Engineer: The target is a CopG family transcriptional regulator from Chloroflexota, possibly just one domain of it, and the binder is a nanobody.

Target sequence: MIHRNDITAKIYERLSGQINDATLAAWAFDHFYAIEQAEEEVEANAQELVADALDELMFADEKPFALDDADLRRLIARLQQP

Starting nanobody: QVQLQESGGGLVQAGGSLRLTCALSERTLNIYKLGWFRQPPGKEREFVASLGLRSGSTHYTDSVKGRFTISRDNAENTLYLQMNSLKTEDTAVYYCAAFNRPPGNGEISLDYWGQGTQVTVSS

Predicted complex (target, then binder):
Amino acid sequence: MIHRNDITAKIYERLSGQINDATLAAWAFDHFYAIEQAEEEVEANAQELVADALDELMFADEKPFALDDADLRRLIARLQQP
Amino acid sequence: QVQLQESGGGLVQAGGSLRLTCALSERTLNIYKLGWFRQPPGKEREFVASLGLRSGSTHYTDSVKGRFTISRDNAENTLYLQMNSLKTEDTAVYYCAAFNRPPGNGEISLDYWGQGTQVTVSS
């Protein structure tokens, strides 16, 4: 099961330099794909919010869709909204 | 392969509206993200808006928020960019693009681009 906090934690790993953009994007794609294939469950009442975040992140290492630190912090804030 | 064809560009006065259309081929089954980009005169191509095909998520560059709307027609396999309150700074060649990622260990790699449509905003 994937929760909003799993996503924010992974973004913080990227912001702290523990992982790079490519690692973050690959992680996001693996979860997005597992959810699409009904192989992974999502935090209750967070399905749209989680899917939106993973969709944005899984292309975040590609120049047209690259997310800078400010973009990533905005995404964290969105995920932490009730 | 995915093929994209833009239309709807033209000359418009500031404050006016245009709707750009991007027709996609029927080979869209593995496309995860669609987008609009633009290249202003003498500048590099820049991001305008994107739409996640599976999630439905939309994202916009700050300069177009509230003025531009990306959308698609599921039945016609068509991407739109509604551009309202146009400014001279919006003058550019507009491109639609599609982005794919193969399942499993595949790379983010298959970029498909249209040929572009000119939008000119006069004062």

How does the starting design sit on the target?

Analyst: The predictions find no reliable placement for it. Every structure and binding outcome here is computed, not measured. Residues are numbered sequentially along each chain, not by an antibody scheme.

Engineer: What's the verdict on changing the binder's lysine 33 to isoleucine, in CDR1?

Analyst: Unfavourable, with weaker predicted binding. A flexible, positive side chain becomes a branched hydrophobic one, but neither version has a dependable pose, so contacts cannot explain the loss.

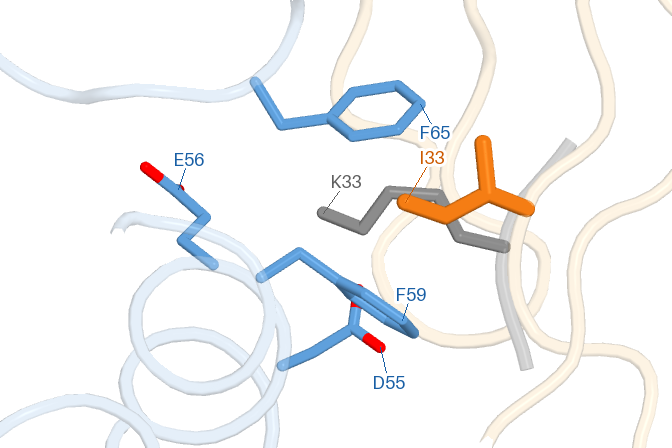
Lysine 33 to isoleucine, with the old side chain in gray, the new one in orange, and target Asp55, Glu56, Phe59 and Phe65 in blue. These views use one predicted model apiece and draw its polar contacts as dashes; some don't hold up in repeat predictions, and the text doesn't count them.

Engineer: Is arginine 101 to phenylalanine, in CDR3, a gain or a loss?

Analyst: A predicted loss. Trading this charge for an aromatic ring leaves the nanobody's placement just as unresolved, and the starting design stays.

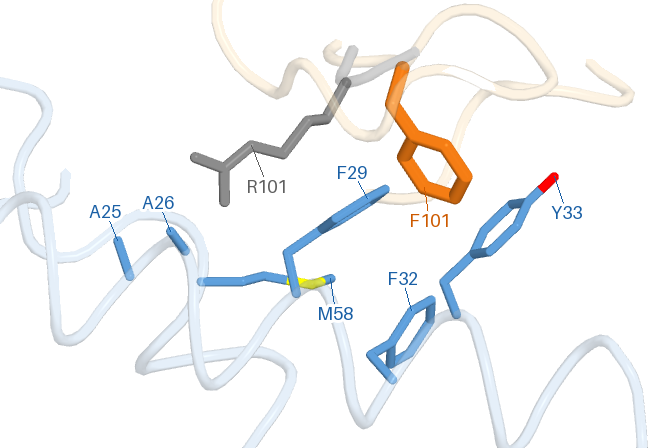
Arginine 101 to phenylalanine, near target Phe29, Phe32, Tyr33 and Met58.

Engineer: Which way does affinity move with tyrosine 32 to isoleucine, in CDR1?

Analyst: Downward, in the predictions. The ring and its hydroxyl are gone, though without a settled pose there is no telling what they touch. The binder keeps Tyr32.

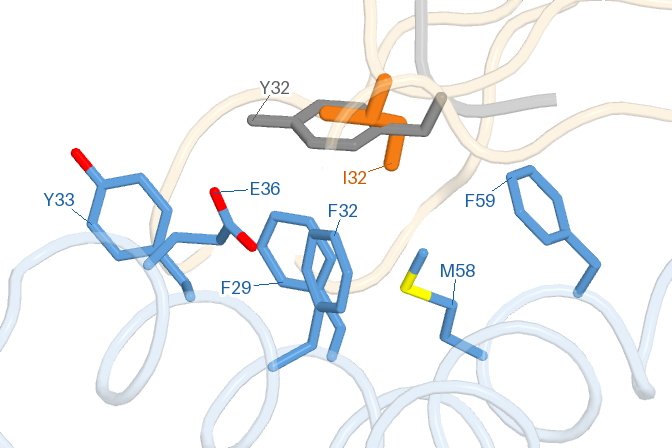
Tyrosine 32 to isoleucine, near target Phe29, Phe32, Met58 and Phe59.

Engineer: Does glutamate 107 to proline, in CDR3, make this a weaker binder?

Analyst: No, it is predicted to be stronger, and the change is carried forward. The nanobody now takes a definite position, although Pro107 makes no lasting contact with the target. Proline may stiffen the loop, and removing a negative charge may ease the approach to an acidic surface.

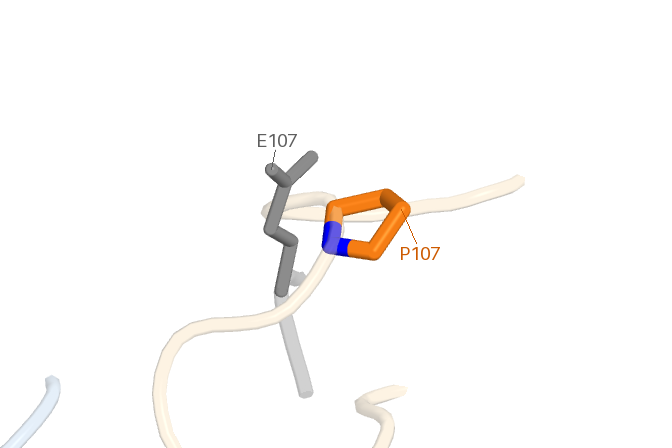
Glutamate 107 to proline, with no target residue close enough to be drawn.

Engineer: If the best design so far acquires asparagine 105 to leucine, also in CDR3, where does binding go?

Analyst: Upward, as modelled, so Leu105 stays. Asn105 grazes target Ala26, while leucine grazes target Phe29, and the binder's Pro107 now rests against target Ala22. A less polar loop may sit better on this hydrophobic stretch of helix.

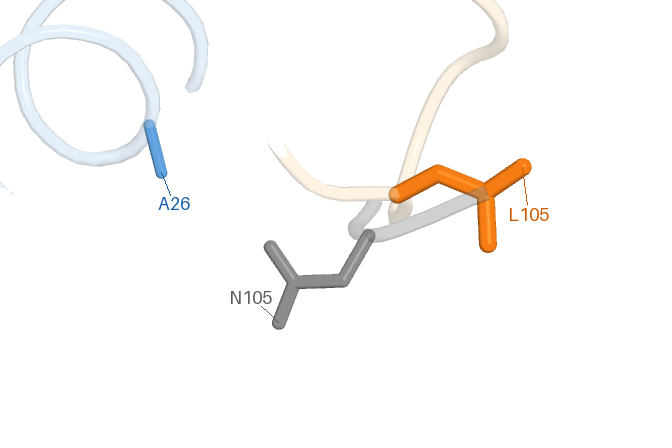
Asparagine 105 to leucine, beside target Ala26.

Engineer: Is a variant with phenylalanine 99 to tryptophan and arginine 101 to tyrosine, both in CDR3, worse than the best design so far?

Analyst: Yes, it is predicted to be far worse. Phe99 lies against target Phe59 and Phe65. Arg101 lies along target Phe29 and Phe59, hydrogen-bonds to the Met58 backbone and forms a salt bridge with Asp61. With both replaced, no reliable pose remains. Crowding at 99 or lost polar bonds at 101 could be responsible.

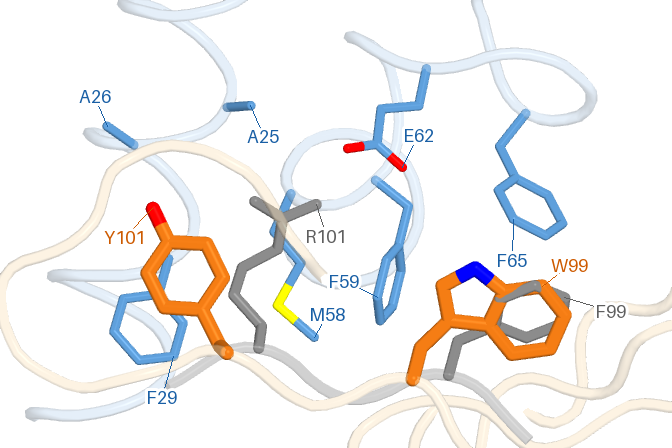
Phenylalanine 99 to tryptophan and arginine 101 to tyrosine, near target Phe29, Met58, Phe59 and Phe65.

Engineer: What's the verdict on lysine 33 to isoleucine in the present design?

Analyst: Strongly unfavourable, with much weaker predicted binding. Here Lys33 forms a salt bridge with target Asp55 and leans on Phe59 and Phe65. With isoleucine the placement becomes uncertain, perhaps because nothing replaces the link to Asp55.

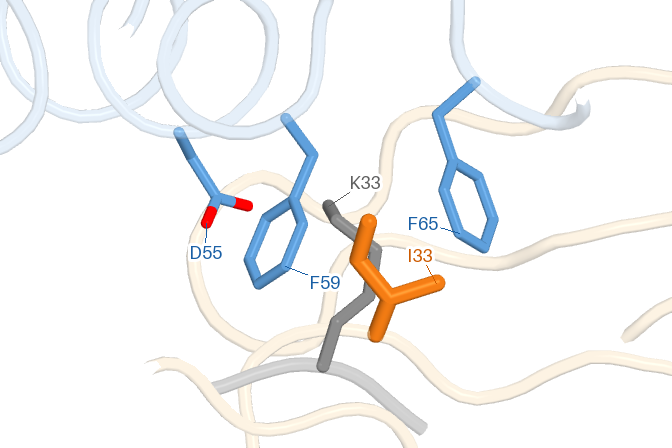
Lysine 33 to isoleucine, beside target Asp55, Phe59 and Phe65.

Engineer: Is arginine 101 to lysine a gain or a loss?

Analyst: A loss, by the predictions. Lysine keeps arginine's contacts and adds packing against target Met58 and a salt bridge with Glu62, but the binder's Pro107 leaves target Ala22. That may offset the additions, though the contacts give no clear explanation.

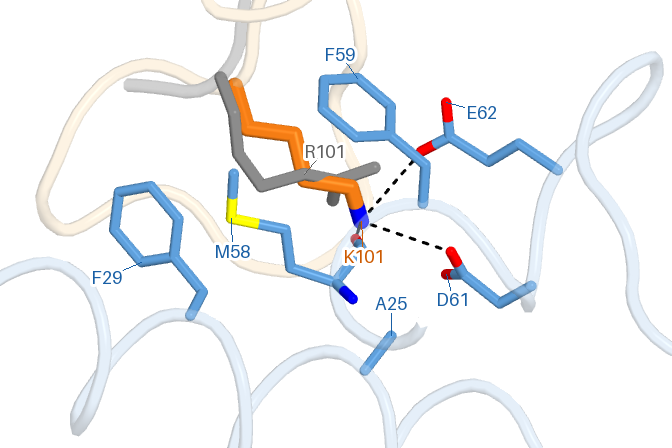
Arginine 101 to lysine, among target Phe29, Met58, Phe59, Asp61 and Glu62.

Engineer: Which way does affinity move with arginine 101 to asparagine?

Analyst: Sharply downward, as computed, and the pose is no longer dependable. Asparagine is short and neutral, so it probably cannot both cover the target's phenylalanines and reach the polar groups beyond.

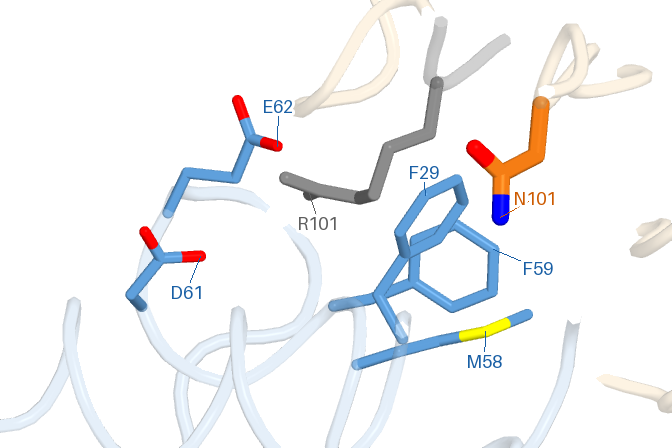
Arginine 101 to asparagine, near target Phe29, Met58, Phe59, Asp61 and Glu62.

Engineer: Do lysine 33 to arginine and, in CDR3, serine 109 to tyrosine make a weaker binder?

Analyst: Yes, weaker in the predictions. Beforehand, Lys33 pairs with target Asp55 and Ser109 hydrogen-bonds to target Glu62. Afterwards the nanobody has no clear placement. Either larger side chain might fit poorly, and this trial cannot separate them.

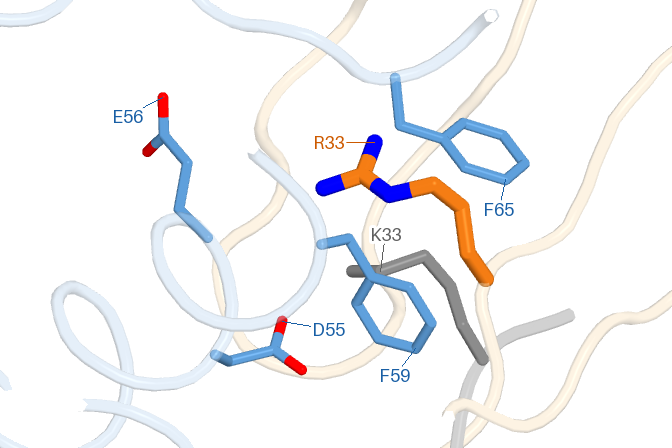
Lysine 33 to arginine, near target Asp55, Glu56, Phe59 and Phe65.

Engineer: Suppose the best design so far takes serine 50 to valine in CDR2 and glycine 106 to tyrosine in CDR3. Where does binding go?

Analyst: It is expected to fall. Val50 turns a glancing contact with target Phe65 into packing. Where Gly106 only skims target Ala26, tyrosine presses on Ala25 and Ala26 and hydrogen-bonds to the Ala26 backbone and to Asp61.

Elsewhere, binder Lys33 gains a hydrogen bond to the target's Asp55 backbone, and binder Ser55 shifts from target Phe32 to Asp52. However, binder Ser57 loses its hydrogen bond to target Asp52, and Pro107 comes off target Ala22. The added bulk may displace the loops at a cost the new contacts don't repay.

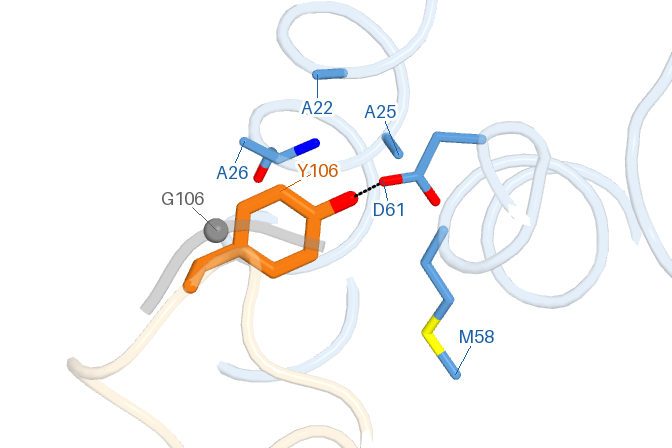
Glycine 106 to tyrosine, near target Ala22, Ala25, Ala26 and Asp61.

Engineer: Is lysine 33 to isoleucine together with glycine 52 to arginine, in CDR2, worse than the best design so far?

Analyst: No, it is predicted to be better, and both changes are kept. Ile33 retains the packing against target Phe59 and Phe65 but gives up the salt bridge to Asp55. Arg52 hydrogen-bonds to that aspartate's backbone, where glycine hardly makes contact. The binder's Arg54 moves from target Glu36 to salt bridges with Glu48 and Asp52 and rests on Ala51, while binder Ser55 leaves target Phe32.

Isoleucine alone loses in both earlier trials, so Arg52 appears to make it acceptable, possibly by restoring a positive charge and a hold near target Asp55.

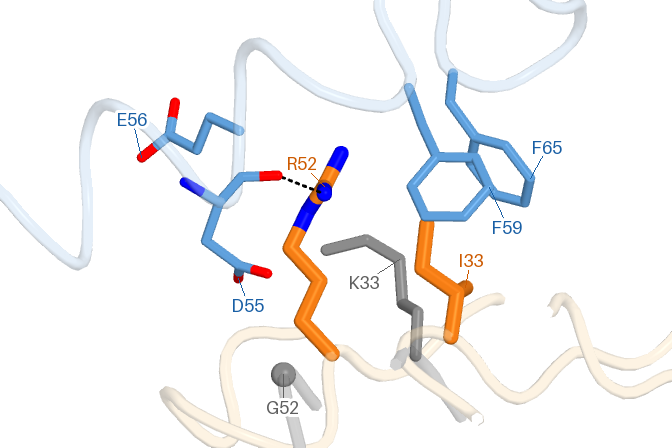
Lysine 33 to isoleucine and glycine 52 to arginine, beside target Asp55, Glu56, Phe59 and Phe65.

Engineer: Is arginine 101 to lysine with proline 102 to tyrosine, in CDR3, a gain or a loss?

Analyst: A predicted gain, and both carry forward. Lys101 keeps arginine's contacts with target Phe29, Phe59 and the Met58 backbone, adding packing on Met58 and a salt bridge with Glu62. Tyr102, like proline, only brushes target Phe29. Lysine alone loses in an earlier design, so the difference could come from its new neighbour or from the changes adopted in between.

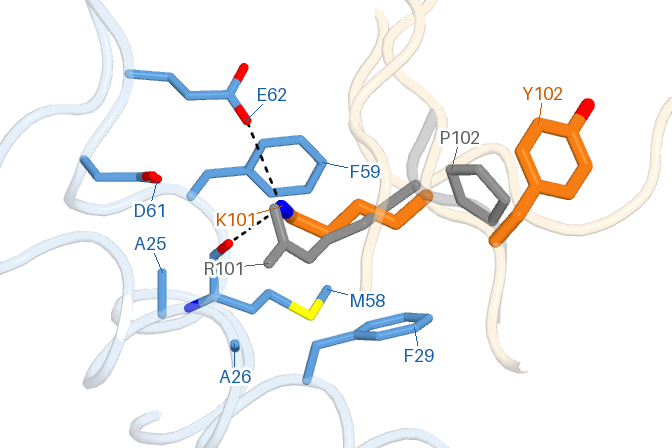
Arginine 101 to lysine and proline 102 to tyrosine, near target Phe29, Met58, Phe59 and Glu62.

Engineer: What's the verdict on serine 55 to threonine, in CDR2, with proline 107 to glycine?

Analyst: Neutral. Predicted binding is about the same, and neither is adopted. Ser55 lightly touches target Asp52 and Asp55, and threonine only the former. Pro107, now lying against target Ala26 and Phe29, gives way to a glycine that skims Phe29 and Asp30. Binder Arg54 gains packing against target Asp55, which might compensate.

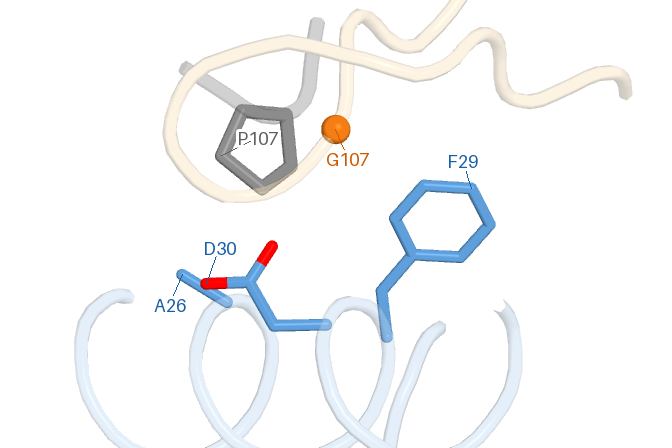
Proline 107 to glycine, near target Ala26, Phe29 and Asp30.

Engineer: Which way does affinity move with asparagine 100 to alanine, in CDR3?

Analyst: Upward, as computed, making this the best design so far. Both residues merely graze target Phe59, and binder Lys101 loses its salt bridge with target Glu62, so the contacts don't explain the gain.

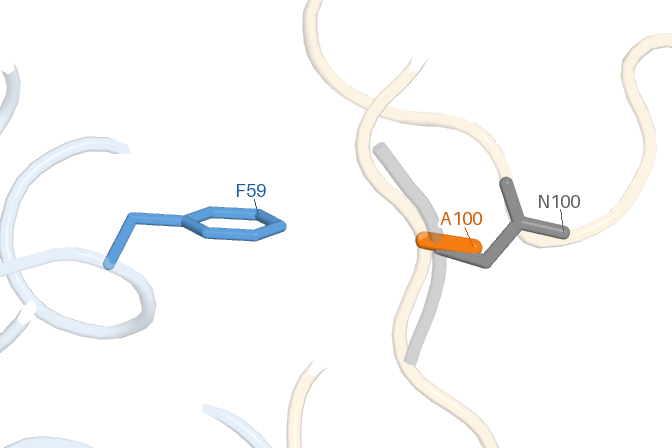
Asparagine 100 to alanine, beside target Phe59.

Engineer: Does isoleucine 108 to alanine, in CDR3, weaken the binder?

Analyst: It is predicted to be about equivalent. Neither side chain stays in touch with the target, which may be why trimming matters little. Ile108 remains.

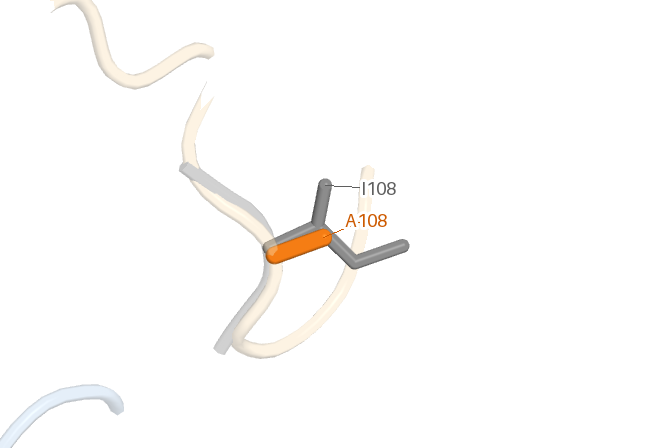
Isoleucine 108 to alanine, with no target residue near enough to be drawn.

Engineer: If the best design so far takes serine 55 to threonine alone, where does binding go?

Analyst: It stays roughly flat in the predictions, so serine is retained. Both residues sit at the fringe of target Asp52 and Asp55, and the extra methyl group seems to find nothing to fill.

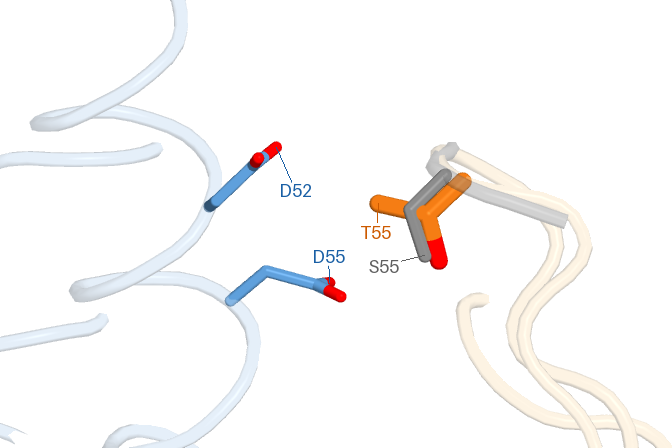
Serine 55 to threonine, beside target Asp52 and Asp55.

Engineer: Is isoleucine 108 to alanine with aspartate 111 to serine, both in CDR3, worse than the best design so far?

Analyst: No, predicted binding is about equal, and the pair is not kept. Neither position holds a target contact before or after. Binder Ser109 gains packing against target Phe59, without evident benefit.

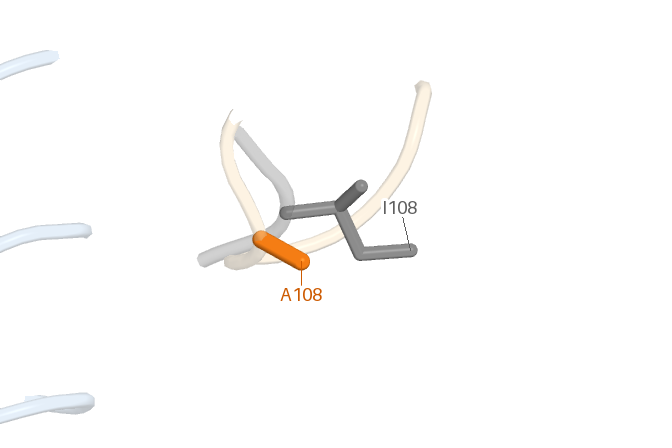
Isoleucine 108 to alanine, with no target residue within drawing distance.

Engineer: What's the verdict on the binder's arginine 52 to aspartate?

Analyst: Strongly unfavourable, with far weaker predicted binding. The hydrogen bond to the target's Asp55 backbone disappears, and a negative charge now sits close to that aspartate, so repulsion is a likely cause. Binder Lys101 also loses its packing on target Met58. It regains the salt bridge with target Glu62, and Pro107 gains packing on target Phe29, but these apparently cannot compensate.

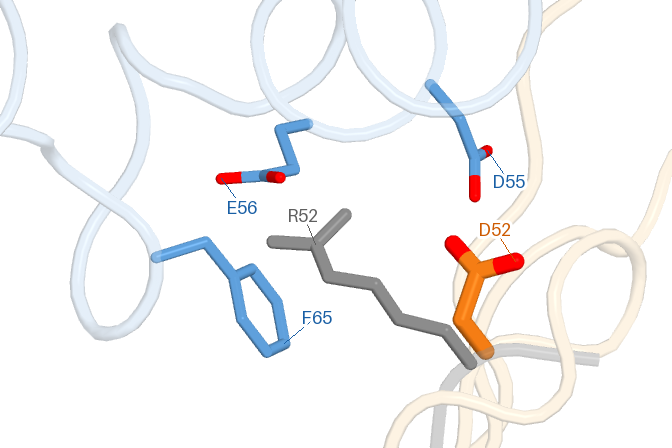
Arginine 52 to aspartate, near target Asp55, Glu56 and Phe65.

Engineer: Which design comes out best overall?

Analyst: The one reached with asparagine 100 to alanine: QVQLQESGGGLVQAGGSLRLTCALSERTLNIYILGWFRQPPGKEREFVASLRLRSGSTHYTDSVKGRFTISRDNAENTLYLQMNSLKTEDTAVYYCAAFAKYPGLGPISLDYWGQGTQVTVSS

It differs from the start by Ile33, Arg52, Ala100, Lys101, Tyr102, Leu105 and Pro107. Its predicted binding is far better, and its interface is modelled with confidence.

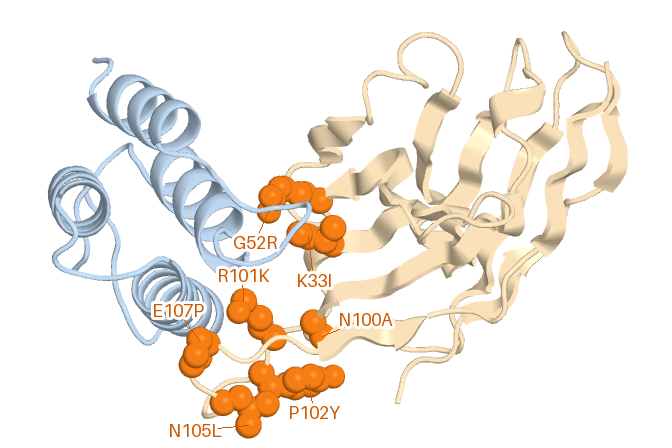
The whole final complex, with the target in pale blue, the binder in pale orange and the side chains that differ from the start as orange spheres.

Engineer: What does this target want from a binder?

Analyst: The predictions favour covering its hydrophobic patch of Phe29, Phe32, Met58, Phe59 and Phe65 with aromatic or aliphatic side chains, here the binder's Tyr32, Ile33 and Phe99. Around them, binder Pro103 meets target Phe29 and Tyr33, and framework Phe37 and Phe47 meet target Pro64. At binder position 107, near target Ala22 and Ala26, a compact neutral residue is preferred to glutamate, and at 105 leucine is preferred to asparagine.

Along the acidic rim, they favour positive charges and hydrogen-bond donors: Arg52 at the target's Asp55 backbone, Arg54 at target Glu48 and Asp52, and Ser109 at target Glu62. Binder position 101 does best with a long, positive side chain that lies across the phenylalanines and reaches the target's Met58 backbone, with the choice of arginine or lysine depending on the surrounding design.

They argue against an acid at binder position 52, a short neutral or aromatic residue at 101, and removing the charge at 33 without a nearby replacement. Added bulk at 50, 99, 106 or 109 also calls for caution, although each is tried only alongside another change.